Biochemist: What is the target, and where does the binder sit?

Structural biologist: It is reactive intermediate/imine deaminase. A nanobody faces a patch of helices and adjoining loops.

Biochemist: Here are the sequences, each numbered sequentially rather than by an antibody scheme.

Target: MKQKVEADKAPKATGPFSQAIISGNLVFTSGQVYLTPEGKLLEGTIEDQTHQAMKNLQEILKAAGVAFSDVVKTTIYVTDMANYGKINEVYGSYFSDPFPARETVCVKELPLGAKLEISMIAFAKGKPQNVVN

Starting nanobody: DVQLQESGGGSVQAGGSLTLSCTASGLISRLAYIGWYRQAPGKERELIATISKKGIPTYKDSVQGRFIITRDNTGDNTKSTVTLQMNRLKPEDTAVYYCNTLDITTGEETWGQGTRVTVSS

In silico complex, binder last:
Amino acid sequence: MKQKVEADKAPKATGPFSQAIISGNLVFTSGQVYLTPEGKLLEGTIEDQTHQAMKNLQEILKAAGVAFSDVVKTTIYVTDMANYGKINEVYGSYFSDPFPARETVCVKELPLGAKLEISMIAFAKGKPQNVVN
Amino acid sequence: DVQLQESGGGSVQAGGSLTLSCTASGLISRLAYIGWYRQAPGKERELIATISKKGIPTYKDSVQGRFIITRDNTGDNTKSTVTLQMNRLKPEDTAVYYCNTLDITTGEETWGQGTRVTVSS
């Protein structure tokens, strides 16, 4: 059974997807670009944009009852690998050892013309909410 | 728990400098970055600088080259002080400045109460 996550302070899901889904002990986020809470793509440096994407994920994880320390897998999509180092420095500031498993993939395009998109899988503490006999 | 206390705000003429301080106390080992936001009258609060636990800074374009964020790692494990040195201040820098941090284990943000900076022409 899956449970929809809704975070008021993250960009609203405006299509056929949820901000995140809880299934068993796992939380799966949608990919997050650097939309502000007002729904605009943040202008600025790639560092600003990475912070915004991470803040969107923070709000979604919090609404799911988990935190960055519970993240087990991160996928990072970029449109230009030249940004890897700066993205990596900002991303790393949200974690301590042990870090999540991770891949970074360069793609042709991302939604809204974004240069960066991040999704995460987290492990929720405690027992599954919908485990029934 | 974590508490943040800002200090160092005030009034200065354009072209002047101010130094803001943010002292974090409590369970500081669980904190991600420490950041500075500002909110000008009638505007959105904006992130202007961060510093990681390793001392690596980031800056918004509008303050790059004028503001310097540093972190004092010489205190004990119960306190950490982050400093924002603001140089060549402009009237557009007038705002309430807030320090902020994130606890990576709970997901809770902590905000200081804010310190007012006024830059007169």

What holds them together?

Structural biologist: Every structure and binding effect here is a computational prediction, not a measurement. The binder's Tyr33, in CDR1, lies against target Lys55 and Tyr94. In CDR2, Thr50 and Thr58 hydrogen-bond to target His51. In CDR3, Leu102 and Ile104 meet the target's aromatic residues, and Glu109 forms a salt bridge with target Lys55.

Biochemist: The first step changes the binder's CDR2 and CDR3: p.Thr58Met + p.Gly107Ile. What happens?

Structural biologist: It is predicted to impair binding. Thr58 touches target Glu47 as well as His51, while Gly107 skims target Gln58, Lys62 and Ala67. The variant cannot be placed reliably, so its contacts offer no explanation. We keep the starting design.

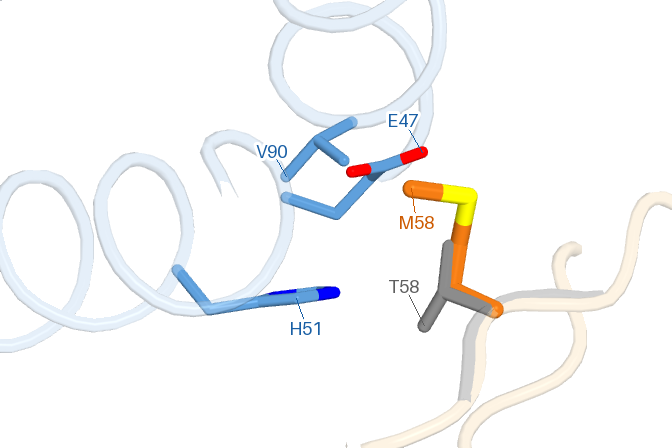
p.Thr58Met overlaid on the earlier pose near target Glu47, His51 and Val90, with the old side chain gray, the new orange and target residues blue. Throughout, dashed lines are the polar contacts of just the one model drawn; the description keeps to bonds found in a majority of the models.

Biochemist: What about p.Thr58Met + p.Tyr59Gly, both in CDR2?

Structural biologist: That pair is predicted to improve binding and becomes the best design so far. Met58 gives up the hydrogen bond but lies along target Glu47, His51 and Val90, as suits a flexible, nonpolar chain. Tyr59 made little contact, whereas Gly59's backbone hydrogen-bonds to target Asp48. Binder Lys53 also reaches target Ser93, and Thr105 bonds to the backbone of target Ser69. Removing the ring may let the loop settle closer.

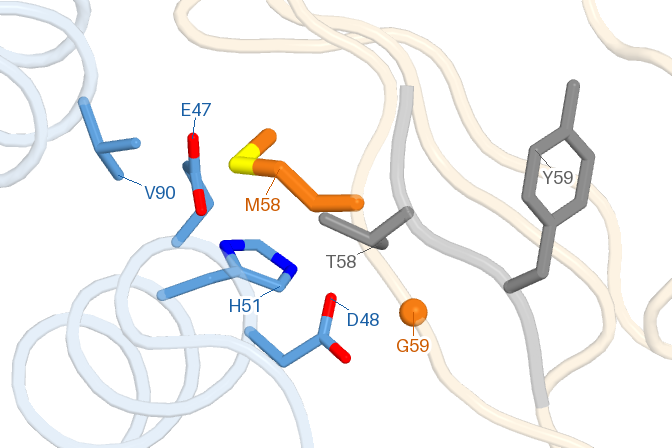
p.Thr58Met + p.Tyr59Gly in the new pose, by target Glu47, Asp48, His51 and Val90.

Biochemist: On that design, p.Thr105Tyr + p.Gly107Ile in CDR3?

Structural biologist: Binding is predicted to be greatly impaired, so neither stays. Thr105 and Gly107 make backbone hydrogen bonds with target Ser69 and Gln58, respectively. Enlarging both may disturb the loop, but no dependable pose shows how.

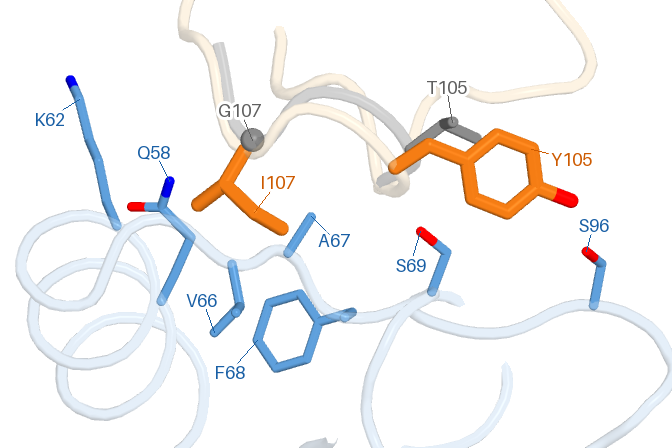
p.Thr105Tyr + p.Gly107Ile overlaid on the earlier pose, near target Gln58, Lys62, Ala67 and Ser69.

Biochemist: And p.Ser52Gly + p.Leu102Phe?

Structural biologist: These are predicted to impair binding severely and are dropped. Ser52, in CDR2, only brushes target Ser93, but Leu102 nestles against target Gln58, Phe68 and Tyr94. A rigid ring might not fit there, though the variant's placement is too uncertain to tell.

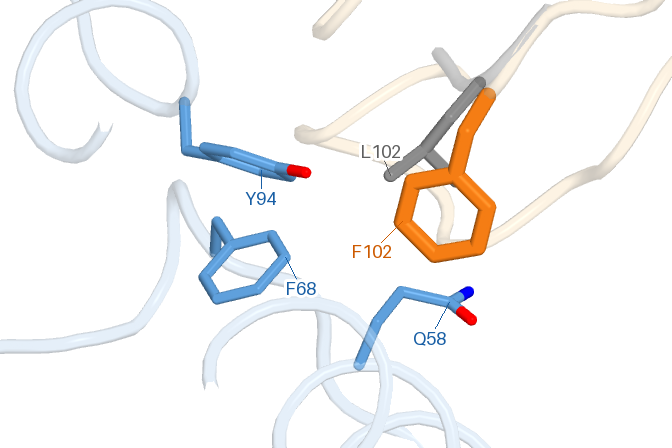
p.Leu102Phe overlaid on the earlier pose, beside target Gln58, Phe68 and Tyr94.

Biochemist: How does p.Thr105Lys + p.Glu109Asp fare?

Structural biologist: The prediction is impaired binding, so we discard it. Lys105 loses the backbone hydrogen bond with target Ser69 and only grazes that residue and Ala67. Asp109, like Glu109 in the best design so far, sits near the similarly charged target Glu59. A bond seems lost with no repulsion relieved.

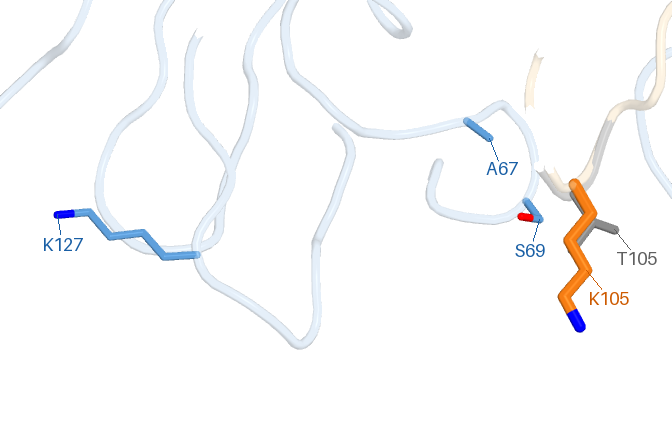
p.Thr105Lys near target Ala67, Ser69 and Lys127.

Biochemist: Next, p.Thr106Ile + p.Gly107Ile, neighbors in CDR3?

Structural biologist: Binding is predicted to improve, and both carry forward. Either residue at 106 scarcely meets target Ala67. Ile107 trades glycine's backbone bond with target Gln58 for packing against target Lys62, Val66 and Ala67, a plausible nonpolar fit. Binder Thr105 loses its Ser69 bond, while Glu109 escapes target Glu59. Ile107 also appeared in two losing variants, so its surroundings seem to matter.

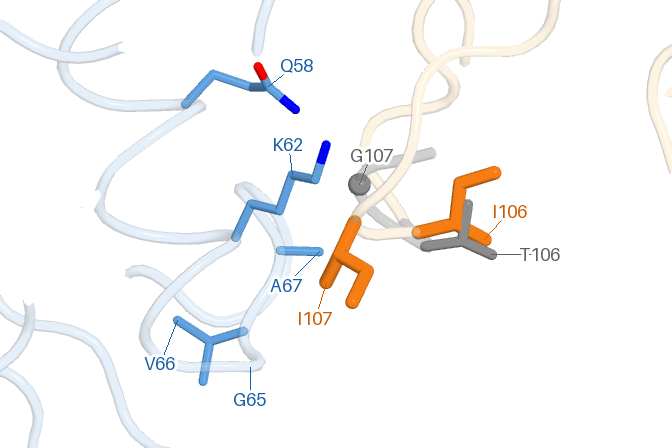
p.Thr106Ile + p.Gly107Ile by target Gln58, Lys62, Gly65, Val66 and Ala67.

Biochemist: What of p.Lys54Arg + p.Ile107Phe?

Structural biologist: A large impairment of binding is predicted, and we keep the previous design. Lys54, in CDR2, forms a salt bridge with target Glu89. Arginine retains the charge but alters the geometry, and phenylalanine may overfill Ile107's niche. Lacking a trustworthy pose, we cannot blame either alone.

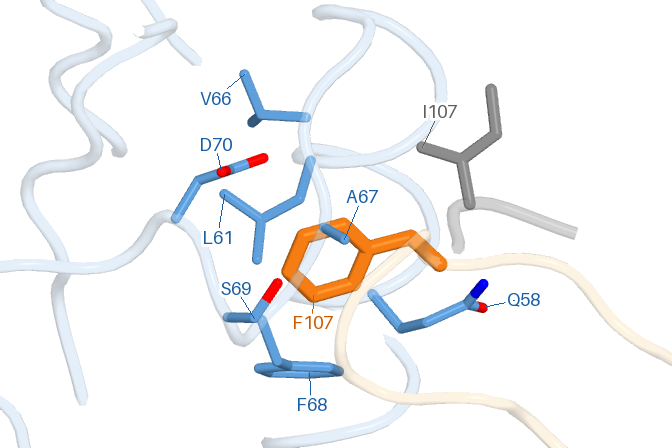
p.Ile107Phe overlaid on the earlier pose, near target Gln58, Leu61, Val66 and Ala67.

Biochemist: And p.Thr50Ser + p.Ile107Val?

Structural biologist: This step is predicted to improve binding, giving a new best design so far. Thr50 by now only rests against target His51; Ser50 keeps that contact and adds a hydrogen bond. Val107 fits against target Lys62, Gly65 and Val66 and restores the backbone bond to target Gln58. Binder Ala32 gains a backbone bond with target Ser93, although Glu109 again nears target Glu59. Trimming a carbon from each side chain may allow a closer approach.

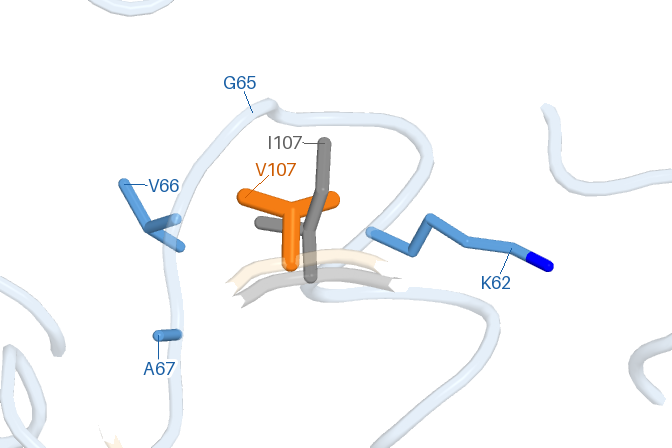
p.Ile107Val beside target Lys62, Gly65, Val66 and Ala67.

Biochemist: From there, p.Gly59Asn + p.Val107Thr?

Structural biologist: Predicted binding is essentially unchanged, so Gly59 and Val107 stay. Asn59 keeps the bond to target Asp48, which needs only the binder's backbone. Thr107, shaped much like valine, reproduces its contacts, suggesting that shape matters more here than polarity. Binder Ala32 loses its Ser93 bond.

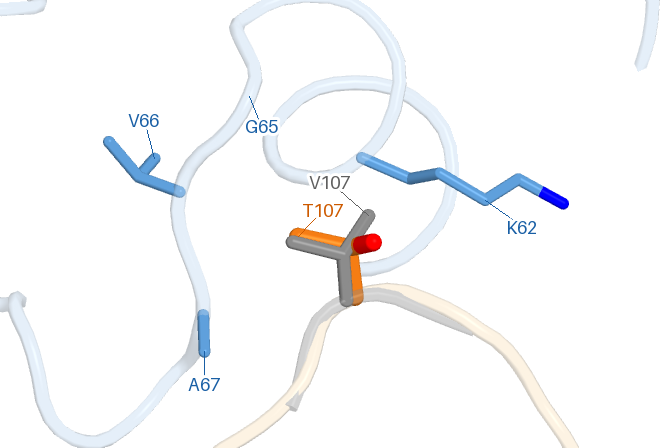
p.Val107Thr beside target Lys62, Gly65, Val66 and Ala67.

Biochemist: What does p.Ala32Val + p.Lys53Arg do, in CDR1 and CDR2?

Structural biologist: It is predicted to impair binding sharply and is set aside. Val32 still touches target Tyr94 but lacks alanine's backbone bond with target Ser93, and binder Leu102 loses Tyr94. Arg53 keeps lysine's contacts with target Ser93 and the Phe95 backbone, adding a bond to the Ser93 backbone. Binder Glu109 even regains its bridge to target Lys55. Those polar gains apparently cannot offset a poorer fit around Tyr94.

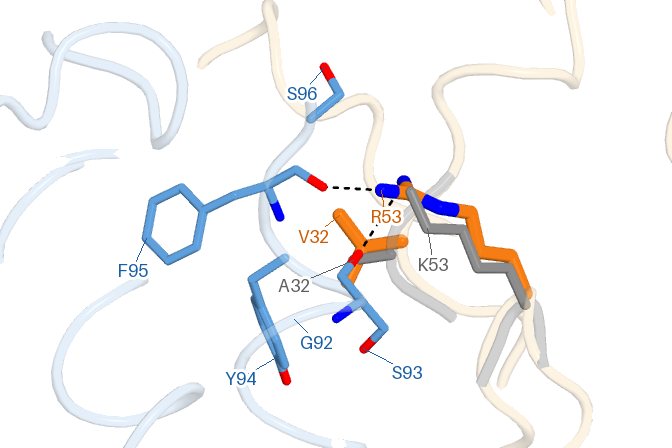
p.Ala32Val + p.Lys53Arg near target Ser93, Tyr94 and Phe95.

Biochemist: Then p.Tyr33Gly + p.Ile104Val?

Structural biologist: Binding is predicted to be heavily impaired, so both are rejected. Tyr33 covers target His51 and Tyr94. Ile104 presses on target Tyr94 and Phe95 while its backbone pairs with target Phe68 and Ser69. No reliable pose emerges, but both changes remove nonpolar surface that probably anchors the binder.

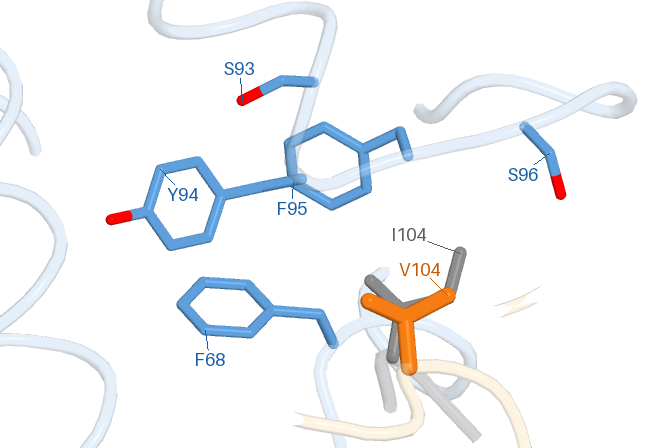
p.Ile104Val overlaid on the earlier pose, near target Phe68, Tyr94 and Phe95.

Biochemist: How about p.Lys53Gln + p.Leu102Tyr?

Structural biologist: The pair is predicted to impair binding greatly and is not kept. The complex is too uncertain to show what becomes of Lys53's contacts with target Ser93 and Phe95. Both variants with a ring at 102 fare badly, hinting that the space by target Phe68 and Tyr94 suits leucine, though each carries a second change.

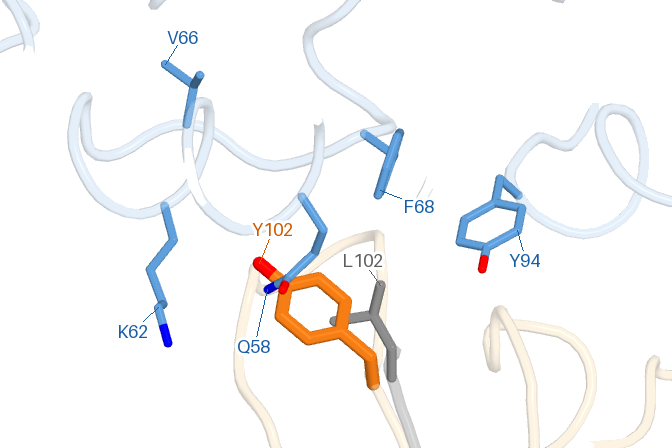
p.Leu102Tyr overlaid on the earlier pose, near target Gln58, Phe68 and Tyr94.

Biochemist: And p.Thr105Tyr + p.Glu109Asp?

Structural biologist: Improved binding is predicted, making this the best design so far. Thr105 hardly reaches the target, whereas Tyr105 lies on target Ser69 and hydrogen-bonds to Ser96. Position 109 exchanges likely repulsion from target Glu59 for a salt bridge with Lys62. Binder Tyr33 gains hydrogen bonds to target Lys55 and Gln58, though Glu108 loses its own Lys62 bridge and Val107 its Gln58 bond. Each change appeared earlier in a losing pair, so the benefit probably depends on context.

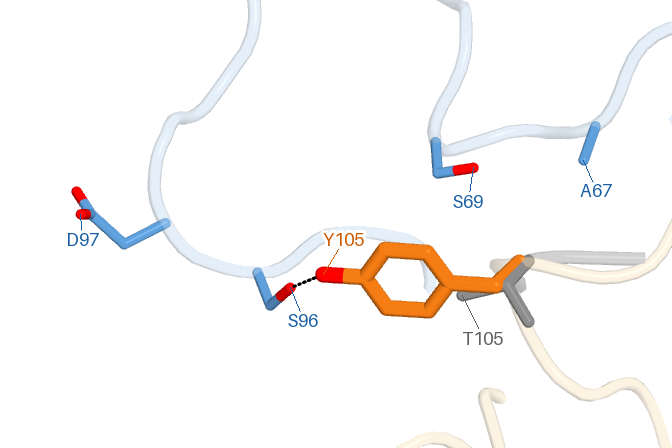
p.Thr105Tyr near target Ala67, Ser69, Ser96 and Asp97.

Biochemist: What happens with p.Tyr33Pro + p.Met58Val?

Structural biologist: They are predicted to impair binding drastically, and neither is retained. Proline cannot supply Tyr33's broad ring or hydrogen bonds, and valine may be too short to span target His51 and Val90 as Met58 does. That is inference, since the variant finds no convincing pose.

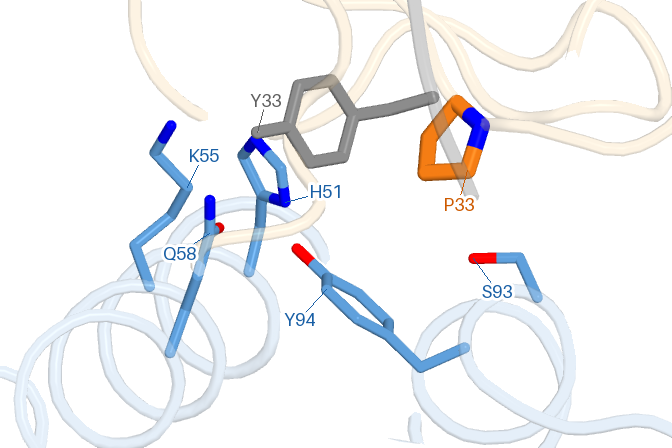
p.Tyr33Pro overlaid on the earlier pose, near target His51, Lys55, Gln58 and Tyr94.

Biochemist: And p.Ala32Thr + p.Met58Leu?

Structural biologist: This step is predicted to impair binding, so we drop it. Leu58 touches target Glu47 and His51 but misses Val90, and binder Ile56 loses Glu47. Like Val32, Thr32 keeps target Tyr94 but loses the Ser93 backbone bond, while binder Leu102 again loses Tyr94. That recurrence suggests branching at 32 disturbs the neighboring packing.

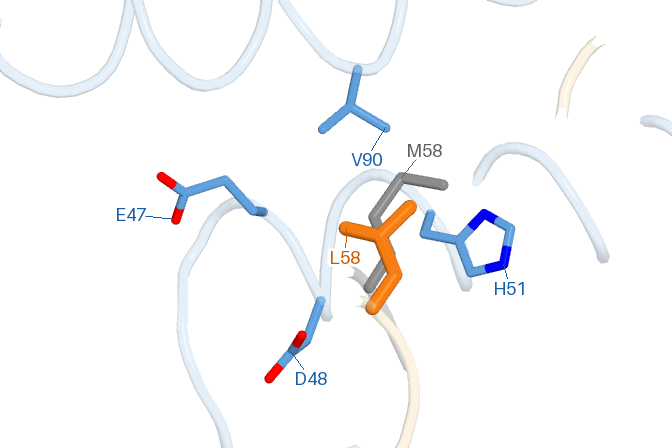
p.Met58Leu near target Glu47, Asp48, His51 and Val90.

Biochemist: What about p.Ser50Gln + p.Met58Ile?

Structural biologist: The predicted impairment of binding is large, so Ser50 and Met58 remain. Both contact target His51, where a longer residue at 50 and a branched one at 58 might crowd the ring. The variant's position is too doubtful to confirm this.

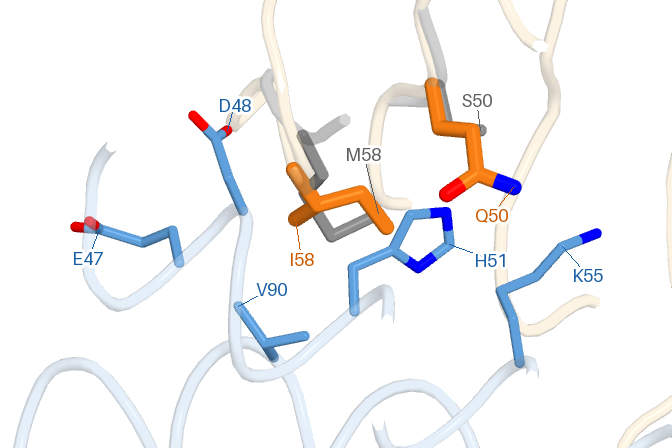
p.Ser50Gln + p.Met58Ile overlaid on the earlier pose, near target Glu47, His51, Lys55 and Val90.

Biochemist: And p.Leu31Val + p.Ser50Ile?

Structural biologist: Binding is predicted to be strongly impaired, and we discard both. Leu31, in CDR1, merely brushes target Ser93. Isoleucine at 50 adds bulk and removes the hydroxyl available to target His51, which seems the likelier cause, though there is no credible pose to inspect.

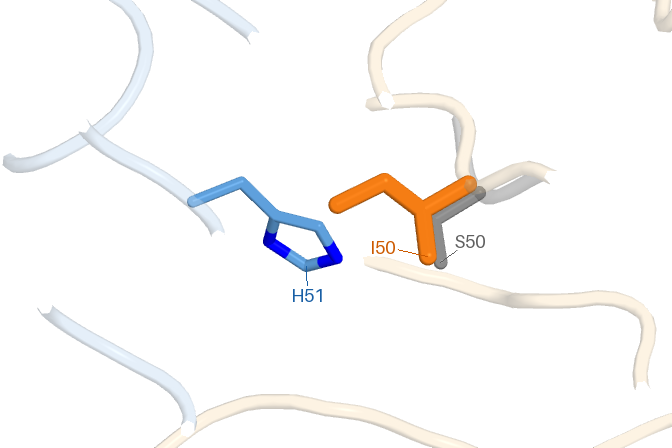
p.Ser50Ile overlaid on the earlier pose, beside target His51.

Biochemist: Which design is best overall?

Structural biologist: The one carrying p.Thr50Ser + p.Thr58Met + p.Tyr59Gly + p.Thr105Tyr + p.Thr106Ile + p.Gly107Val + p.Glu109Asp. It is predicted to bind far better than the start, with a confidently modelled interface.

Its sequence: DVQLQESGGGSVQAGGSLTLSCTASGLISRLAYIGWYRQAPGKERELIASISKKGIPMGKDSVQGRFIITRDNTGDNTKSTVTLQMNRLKPEDTAVYYCNTLDIYIVEDTWGQGTRVTVSS

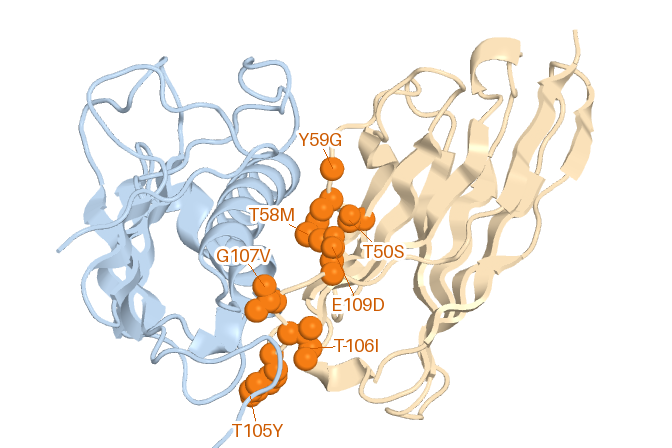
The whole final complex, target pale blue and binder pale orange, with side chains that differ from the start as orange spheres.

Biochemist: So what does this target want from a binder?

Structural biologist: The predictions favor close packing around target Tyr94 by the binder's small Ala32, aromatic Tyr33 and aliphatic Leu102 and Ile104, with Ile104's backbone paired to target Phe68 and Ser69. At target His51, they favor a small hydroxyl residue at binder position 50 and flexible methionine at 58, reaching target Val90. Glycine or asparagine at 59 allows the backbone bond to target Asp48. In CDR3, they favor a compact branched residue at 107, and tyrosine at 105 together with aspartate at 109, meeting target Ser96 and Lys62 respectively.

They disfavor branching at binder positions 32 and 58, bulk at 50, rings at 102 and 107, and losing Tyr33. Because changes always come in pairs, these are preferences of combinations, and no single residue has established credit or blame.